# A nanobody against an M48B family peptidase

The target is an M48B family peptidase from Gammaproteobacteria, possibly a single domain of it.

Target sequence: MDSGNQVASKSSKYGKRLAKIAKALGNNINGTPVNYKVYMTSDVNAWAMANGCVRVYSGLMDMMNDNEIEGVLGHELGHVALGTRWLK

Starting nanobody, numbered sequentially: QVQLVESGGGLVQAGGSLRLSCAASGFTISGRILAWYRQAPGKEREWVAAISPLGDLTKYADSVKGRFTISRDNAKNTVYLQMNSLKPEDTAVYYCYVGNRDQYWGQGTQVTVSA

The predicted pose of the binder on its target:
Amino acid sequence: MDSGNQVASKSSKYGKRLAKIAKALGNNINGTPVNYKVYMTSDVNAWAMANGCVRVYSGLMDMMNDNEIEGVLGHELGHVALGTRWLK
Amino acid sequence: QVQLVESGGGLVQAGGSLRLSCAASGFTISGRILAWYRQAPGKEREWVAAISPLGDLTKYADSVKGRFTISRDNAKNTVYLQMNSLKPEDTAVYYCYVGNRDQYWGQGTQVTVSA
């Protein structure tokens, strides 16, 4: 999943920002645990998978505040919810 | 075959306007982050604008804020950059970018702004 990517430490500014955002969004969607990580890359990107993996790129975090990132990730979490429903 | 094709670049006088288009084929832009980058001769590529997957949030570099507008048309599978009040310093090759797990870059379109 994270192969080929440098993950930001939980103590970094990106890790601390994402921890606050994750607390607001939750760590479980319809019984699926949600795992949040920041990838250290300048690209403007974020995504989620049906298995509960959520990834945010540091390039996105550099241009958006925490509320805006929460909005983007809220949309991505819809894929986790829909995927869990259809996997059953 | 996955492809992003930019168009709408060209030569324009300072103060003028251009609208760039980036048409995607082989995949859908729906649900993806879209962005524009640019690269001037001898400089590093820089981010210009981004639009969220739903289109409800747009972001701009300080140098273009108020002059450029990013938009998306999911039905046409196309992202746009409206560039108004153009300046010579906006001269660059403009690249569209489509994000998500599979990231895609366009080939670029030249924008030249003469004094």

All structures and binding effects described here, however plausible, are computed rather than measured.

## CDR1 and CDR2 at the target's helices

The first variant is G31D+S52I. In CDR1, G31 grazes target H75 and E76, while S52 in CDR2 just reaches target V72. The pair is predicted to be beneficial and becomes the template. The pose shifts: D31 hydrogen-bonds to target H75, H79 and the R85 backbone and forms a salt bridge with R85, while I52 rests against target M64. Binder I33 loses target A46 and L60, but binder N100 gains a hydrogen bond to the A46 backbone. Either substitution could drive the gain.

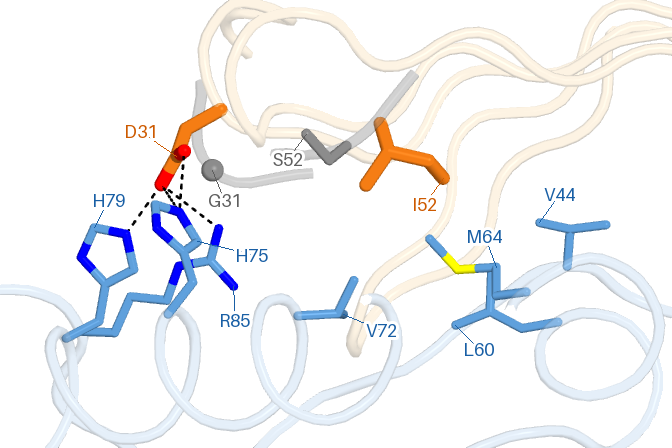
G31D+S52I near target M64, H75, H79 and R85, with old side chains gray, new ones orange and target residues blue. Here and below, any dashes link polar atoms that lie close in one sampled model; some don't hold up in repeat predictions, and the text doesn't count them.

D31N+L57Y alters that aspartate and a CDR2 leucine lying against target E68. Predicted affinity is lower. The new tyrosine touches target M64 and hydrogen-bonds to E68, but N31 only brushes target W86. Losing the aspartate's polar contacts probably outweighs anything the ring adds.

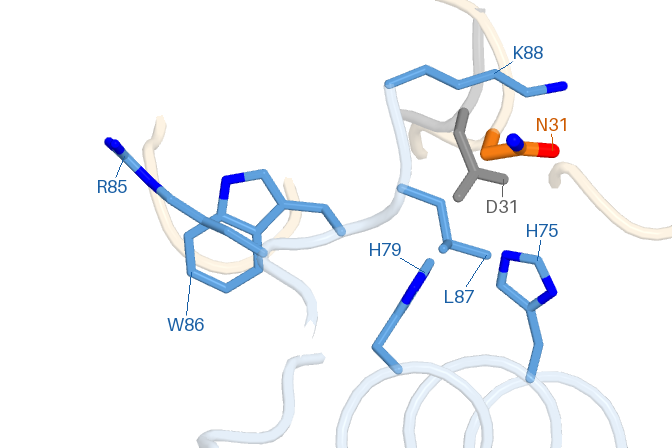
D31N with target H75, H79, R85 and W86.

## Around the target's N45 strand

In A50G+Y97E, both original residues sit at the contact's edge: CDR2's A50 near target V44 and M63, CDR3's Y97 near target D43, V44 and N45. This variant comes out behind in the prediction. G50 makes no lasting contact, E97 remains marginal, and binder Q103 loses its hydrogen bond to target Y57. Glycine may loosen CDR2, or an acid may be unwelcome near D43.

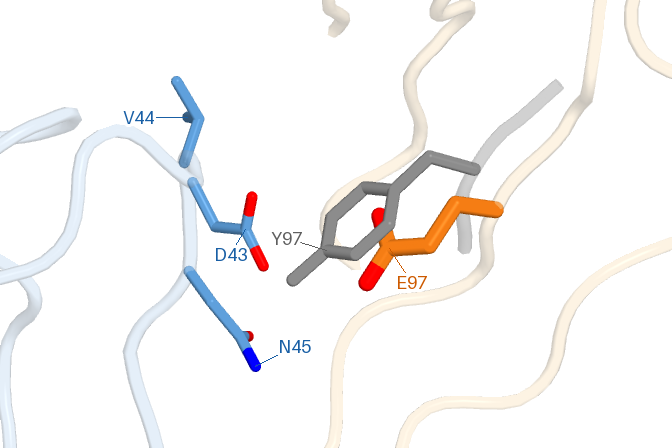
Y97E with target D43, V44 and N45.

I33L+L57F changes the CDR1 isoleucine against target V44 and N45, and the leucine against target E68. It is predicted to weaken binding. L33 keeps the same partners, and both F57 and binder K59 pick up target M64, so the contacts do not explain the loss.

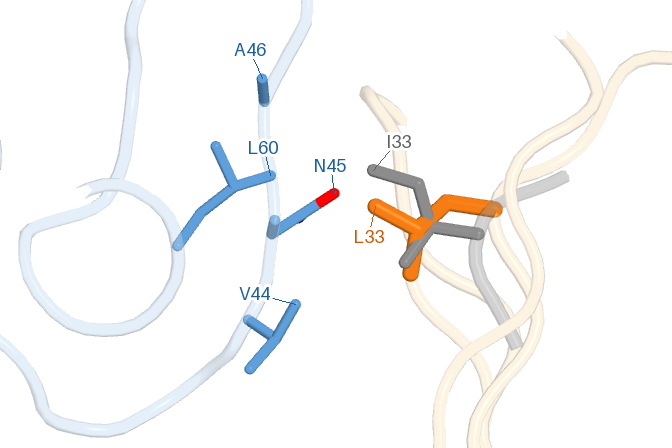
I33L with target V44, N45, A46 and L60.

Within CDR3, G99T+R101V replaces a glycine that skims target N45 and an arginine lying across target W47 and M49. The prediction puts it behind the template. T99 sits more firmly against N45, but V101 reaches only W47. Valine may be too short to span both residues, or the loop may need glycine's flexibility.

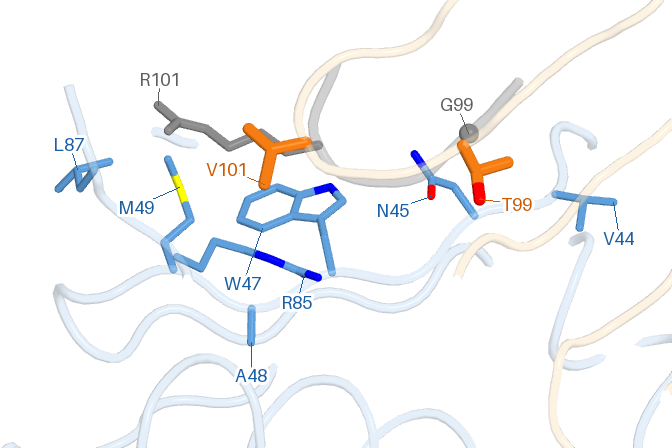
G99T+R101V with target N45, W47 and M49.

D31G+Q103D removes the aspartate bonded to target H75, H79 and R85, and shortens the CDR3 glutamine that leans on and hydrogen-bonds to target Y57. Predicted affinity is much lower. G31 retains only a faint touch on H75, and D103 bonds to target N45 instead of Y57. Weakening both sites at once could explain the size of the drop.

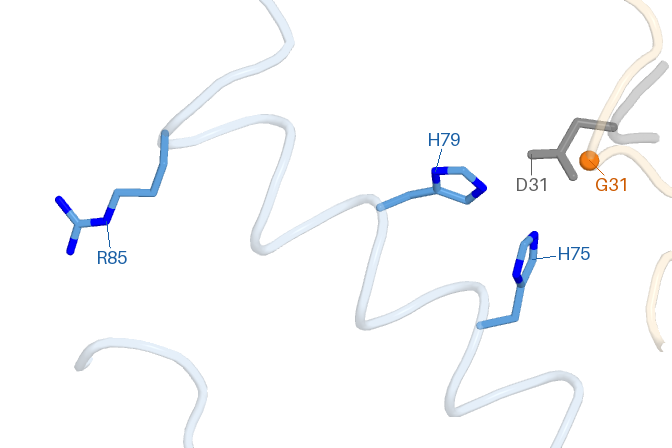
D31G with target H75, H79 and R85.

R101P+Q103E revisits the arginine over target W47 and M49 and the glutamine at target Y57. It is predicted to be deleterious. P101 only grazes target N45 and W47. E103 keeps Y57 and adds a hydrogen bond to N45, but brings its negative charge close to target D43. Lost packing and charge repulsion are both plausible costs.

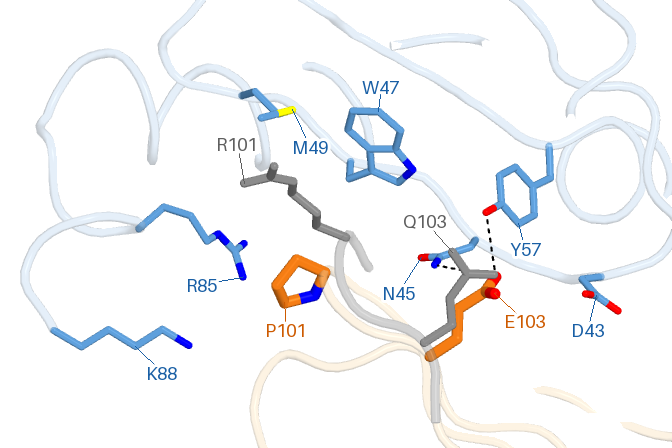
R101P+Q103E with target D43, N45, W47, M49 and Y57.

Y97M alone replaces the tyrosine loosely bordering target D43, V44 and N45. The change is predicted to be neutral, and the template stays. M97 just brushes V44, and binder Q103 loses its bond to target Y57. Apparently neither the ring nor that bond is essential here.

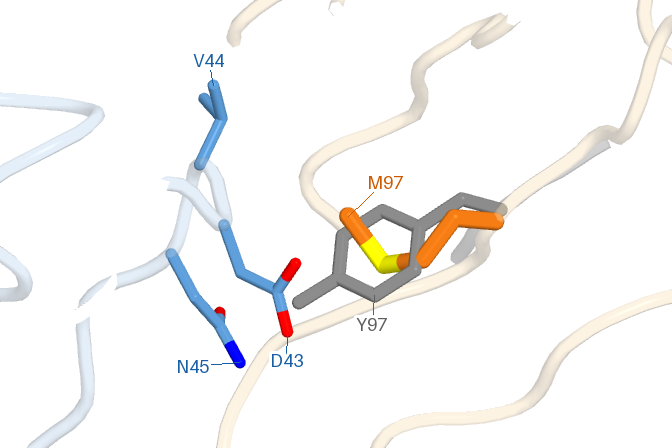
Y97M with target D43, V44 and N45.

## The face bearing target M63, E68 and H75

D31G+L57I again removes the aspartate's bonds to target H75, H79 and R85, while reshaping the leucine against target E68. Binding is predicted to weaken. G31 has no steady partner, and I57 makes only glancing contact with target M64 and E68. The predicted drop is smaller than with D31G+Q103D, hinting that Q103D carries its own cost.

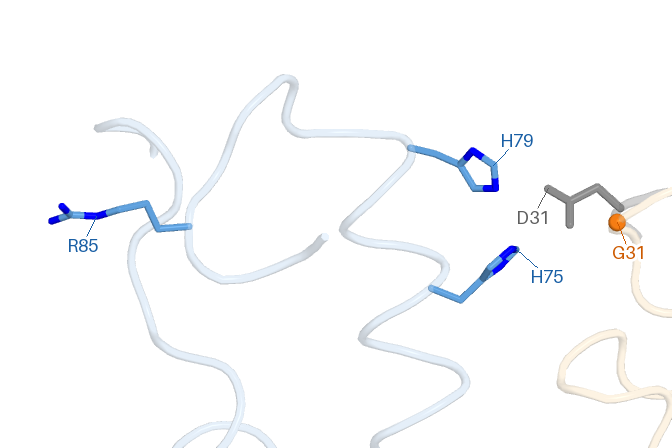
D31G with target H75, H79 and R85.

L57M+G99Y changes the leucine at target E68 and the glycine beside target N45. It falls far behind in the prediction. No reliable binding pose emerges, so there are no contacts to interpret. A large ring in place of glycine might crowd the strand or distort CDR3.

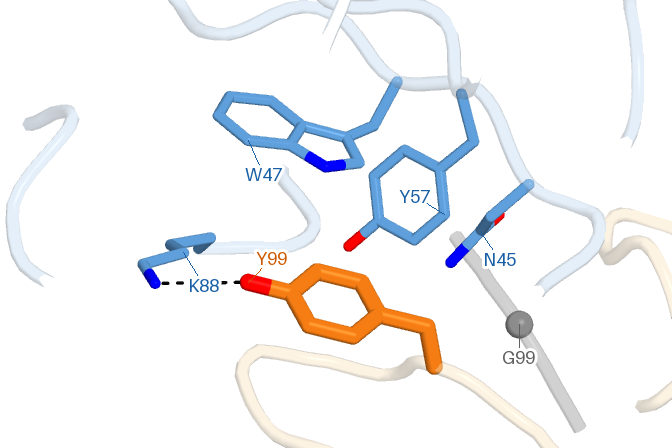
G99Y with target N45, W47 and Y57.

I33H+P53L replaces the isoleucine against target V44 and N45 and a CDR2 proline that lightly touches target H75. Predicted affinity falls. L53 contacts H75 more fully, while H33 leaves V44 and hydrogen-bonds to the target A46 backbone, a bond binder N100 now loses. The histidine may merely displace an existing interaction, and CDR2 may miss proline's rigidity.

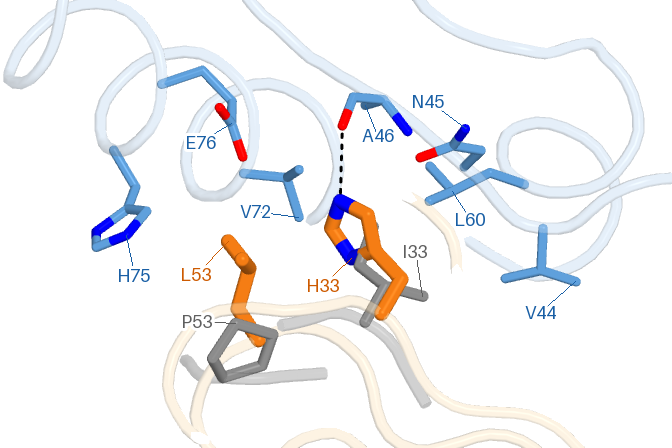
I33H+P53L with target V44, N45, A46 and H75.

In L54F+K59F, the original CDR2 leucine covers target G71, V72 and H75. The lysine lies along target M63, hydrogen-bonds to its backbone and forms a salt bridge with target E68. The pair is predicted to be deleterious. F54 retains only G71, and F59 touches M63 and M64 but cannot make the lysine's polar bonds. Aromatic bulk seems a poor trade for the leucine's fit and the lysine's charge.

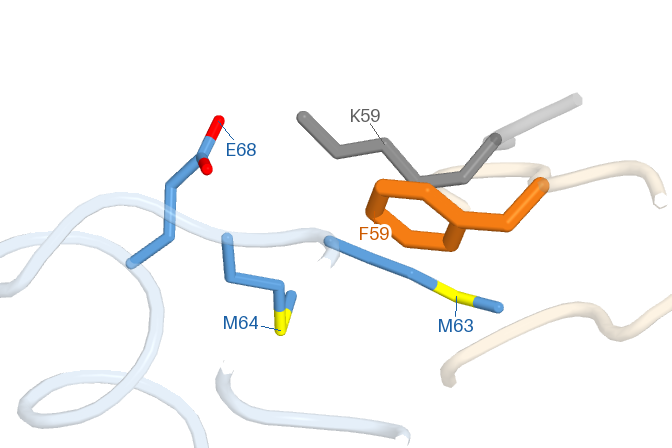
K59F with target M63, M64 and E68.

## CDR3 along target N45 to M49

R101Y+D102P changes the arginine across target W47 and M49 and its neighbor, which has no steady target contact. This variant comes out ahead in the prediction and is the new template. Y101 covers both residues, unlike the earlier valine and proline, and binder Q103 switches its hydrogen bond from target Y57 to N45. P102 makes no lasting contact either. The ring may suit this hydrophobic patch better, proline may stiffen the loop, or both.

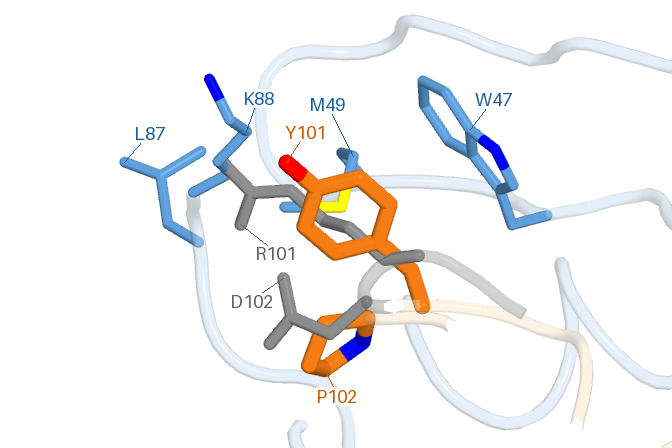
R101Y+D102P with target W47 and M49.

N100K replaces an asparagine that bonds through its own backbone to target N45 and also hydrogen-bonds to the target A46 backbone. It is predicted to weaken binding. K100 keeps the N45 bond and gains a salt bridge with target E76, but the A46 bond disappears and binder Y101 loses target M49. The short amide probably holds CDR3 against the strand in a way the salt bridge cannot replace.

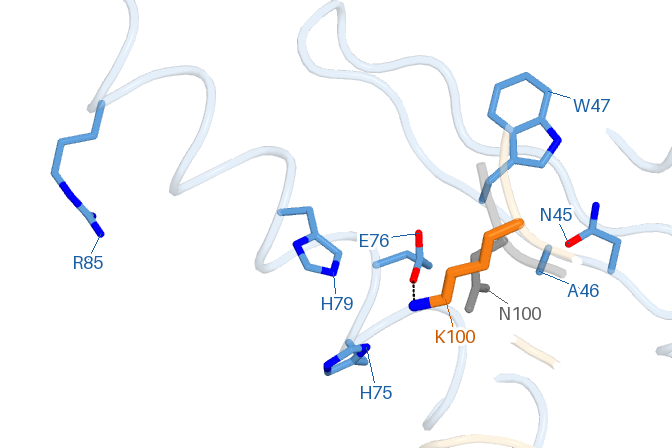
N100K with target N45, A46 and E76.

Y97M returns on the current template, where the tyrosine hydrogen-bonds to target N45. Predicted affinity is higher, and the substitution is carried forward. M97 only grazes target V44, so direct contacts do not account for the gain. Its earlier neutral result suggests that the effect depends on the neighboring CDR3 residues.

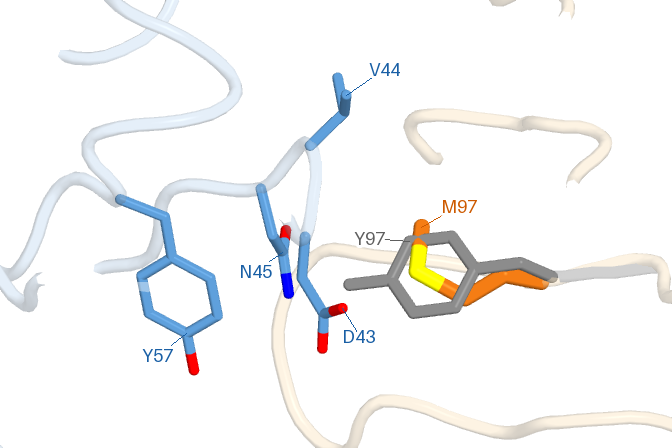
Y97M with target D43, V44, N45 and Y57.

D31N+G99Y changes the aspartate, which now simply rests against target H75, and the glycine skimming target N45. It is predicted to be strongly deleterious, and no dependable pose is found. Both variants carrying G99Y behave this way, whereas D31N+L57Y retains a pose, making the tyrosine at 99 the likelier cause.

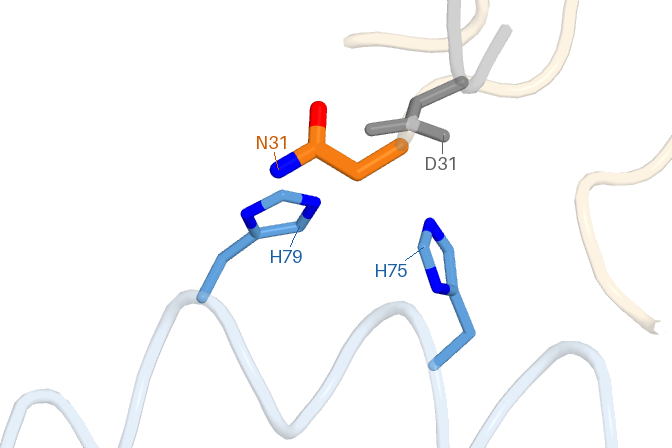
D31N with target H75 and H79.

## The assembled interface

The best design carries G31D+S52I+Y97M+R101Y+D102P. It comes out far ahead of the starting nanobody in the prediction, with a confidently modelled interface.

Final sequence: QVQLVESGGGLVQAGGSLRLSCAASGFTISDRILAWYRQAPGKEREWVAAIIPLGDLTKYADSVKGRFTISRDNAKNTVYLQMNSLKPEDTAVYYCMVGNYPQYWGQGTQVTVSA

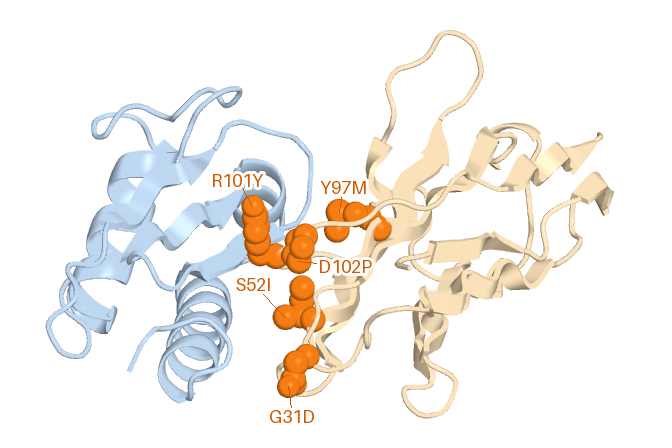
The final complex, with the target pale blue, the binder pale orange and side chains that differ from the start as orange spheres.

Along the target's strand, the predictions favor a small CDR3 amide, N100, bonded to target N45 and A46, followed by a broad side chain, Y101, covering target W47 and M49. They favor glycine at 99 and, alongside Y101 and P102, methionine at 97. Target D43 is met by a hydrogen bond from binder Q103 and a salt bridge from framework R45. Framework Y37 bonds to the target V44 backbone, while binder I33 and the binder's own W47 lie against V44.

On the helical side, the predictions favor aliphatic residues: binder I52 at target M64, L54 at G71, V72 and H75, and L57 at E68, with binder K59 supplying E68's positive partner. Aspartate is favored at 31, although its early salt bridge is absent from the final model, leaving contact with target H75.

The predictions argue against bulk at 99, lysine at 100, short side chains at 101, acids near target D43, and aromatics at 54, 57 or 59. Apart from lysine at 100, these warnings rest on paired substitutions, so each position's share remains uncertain.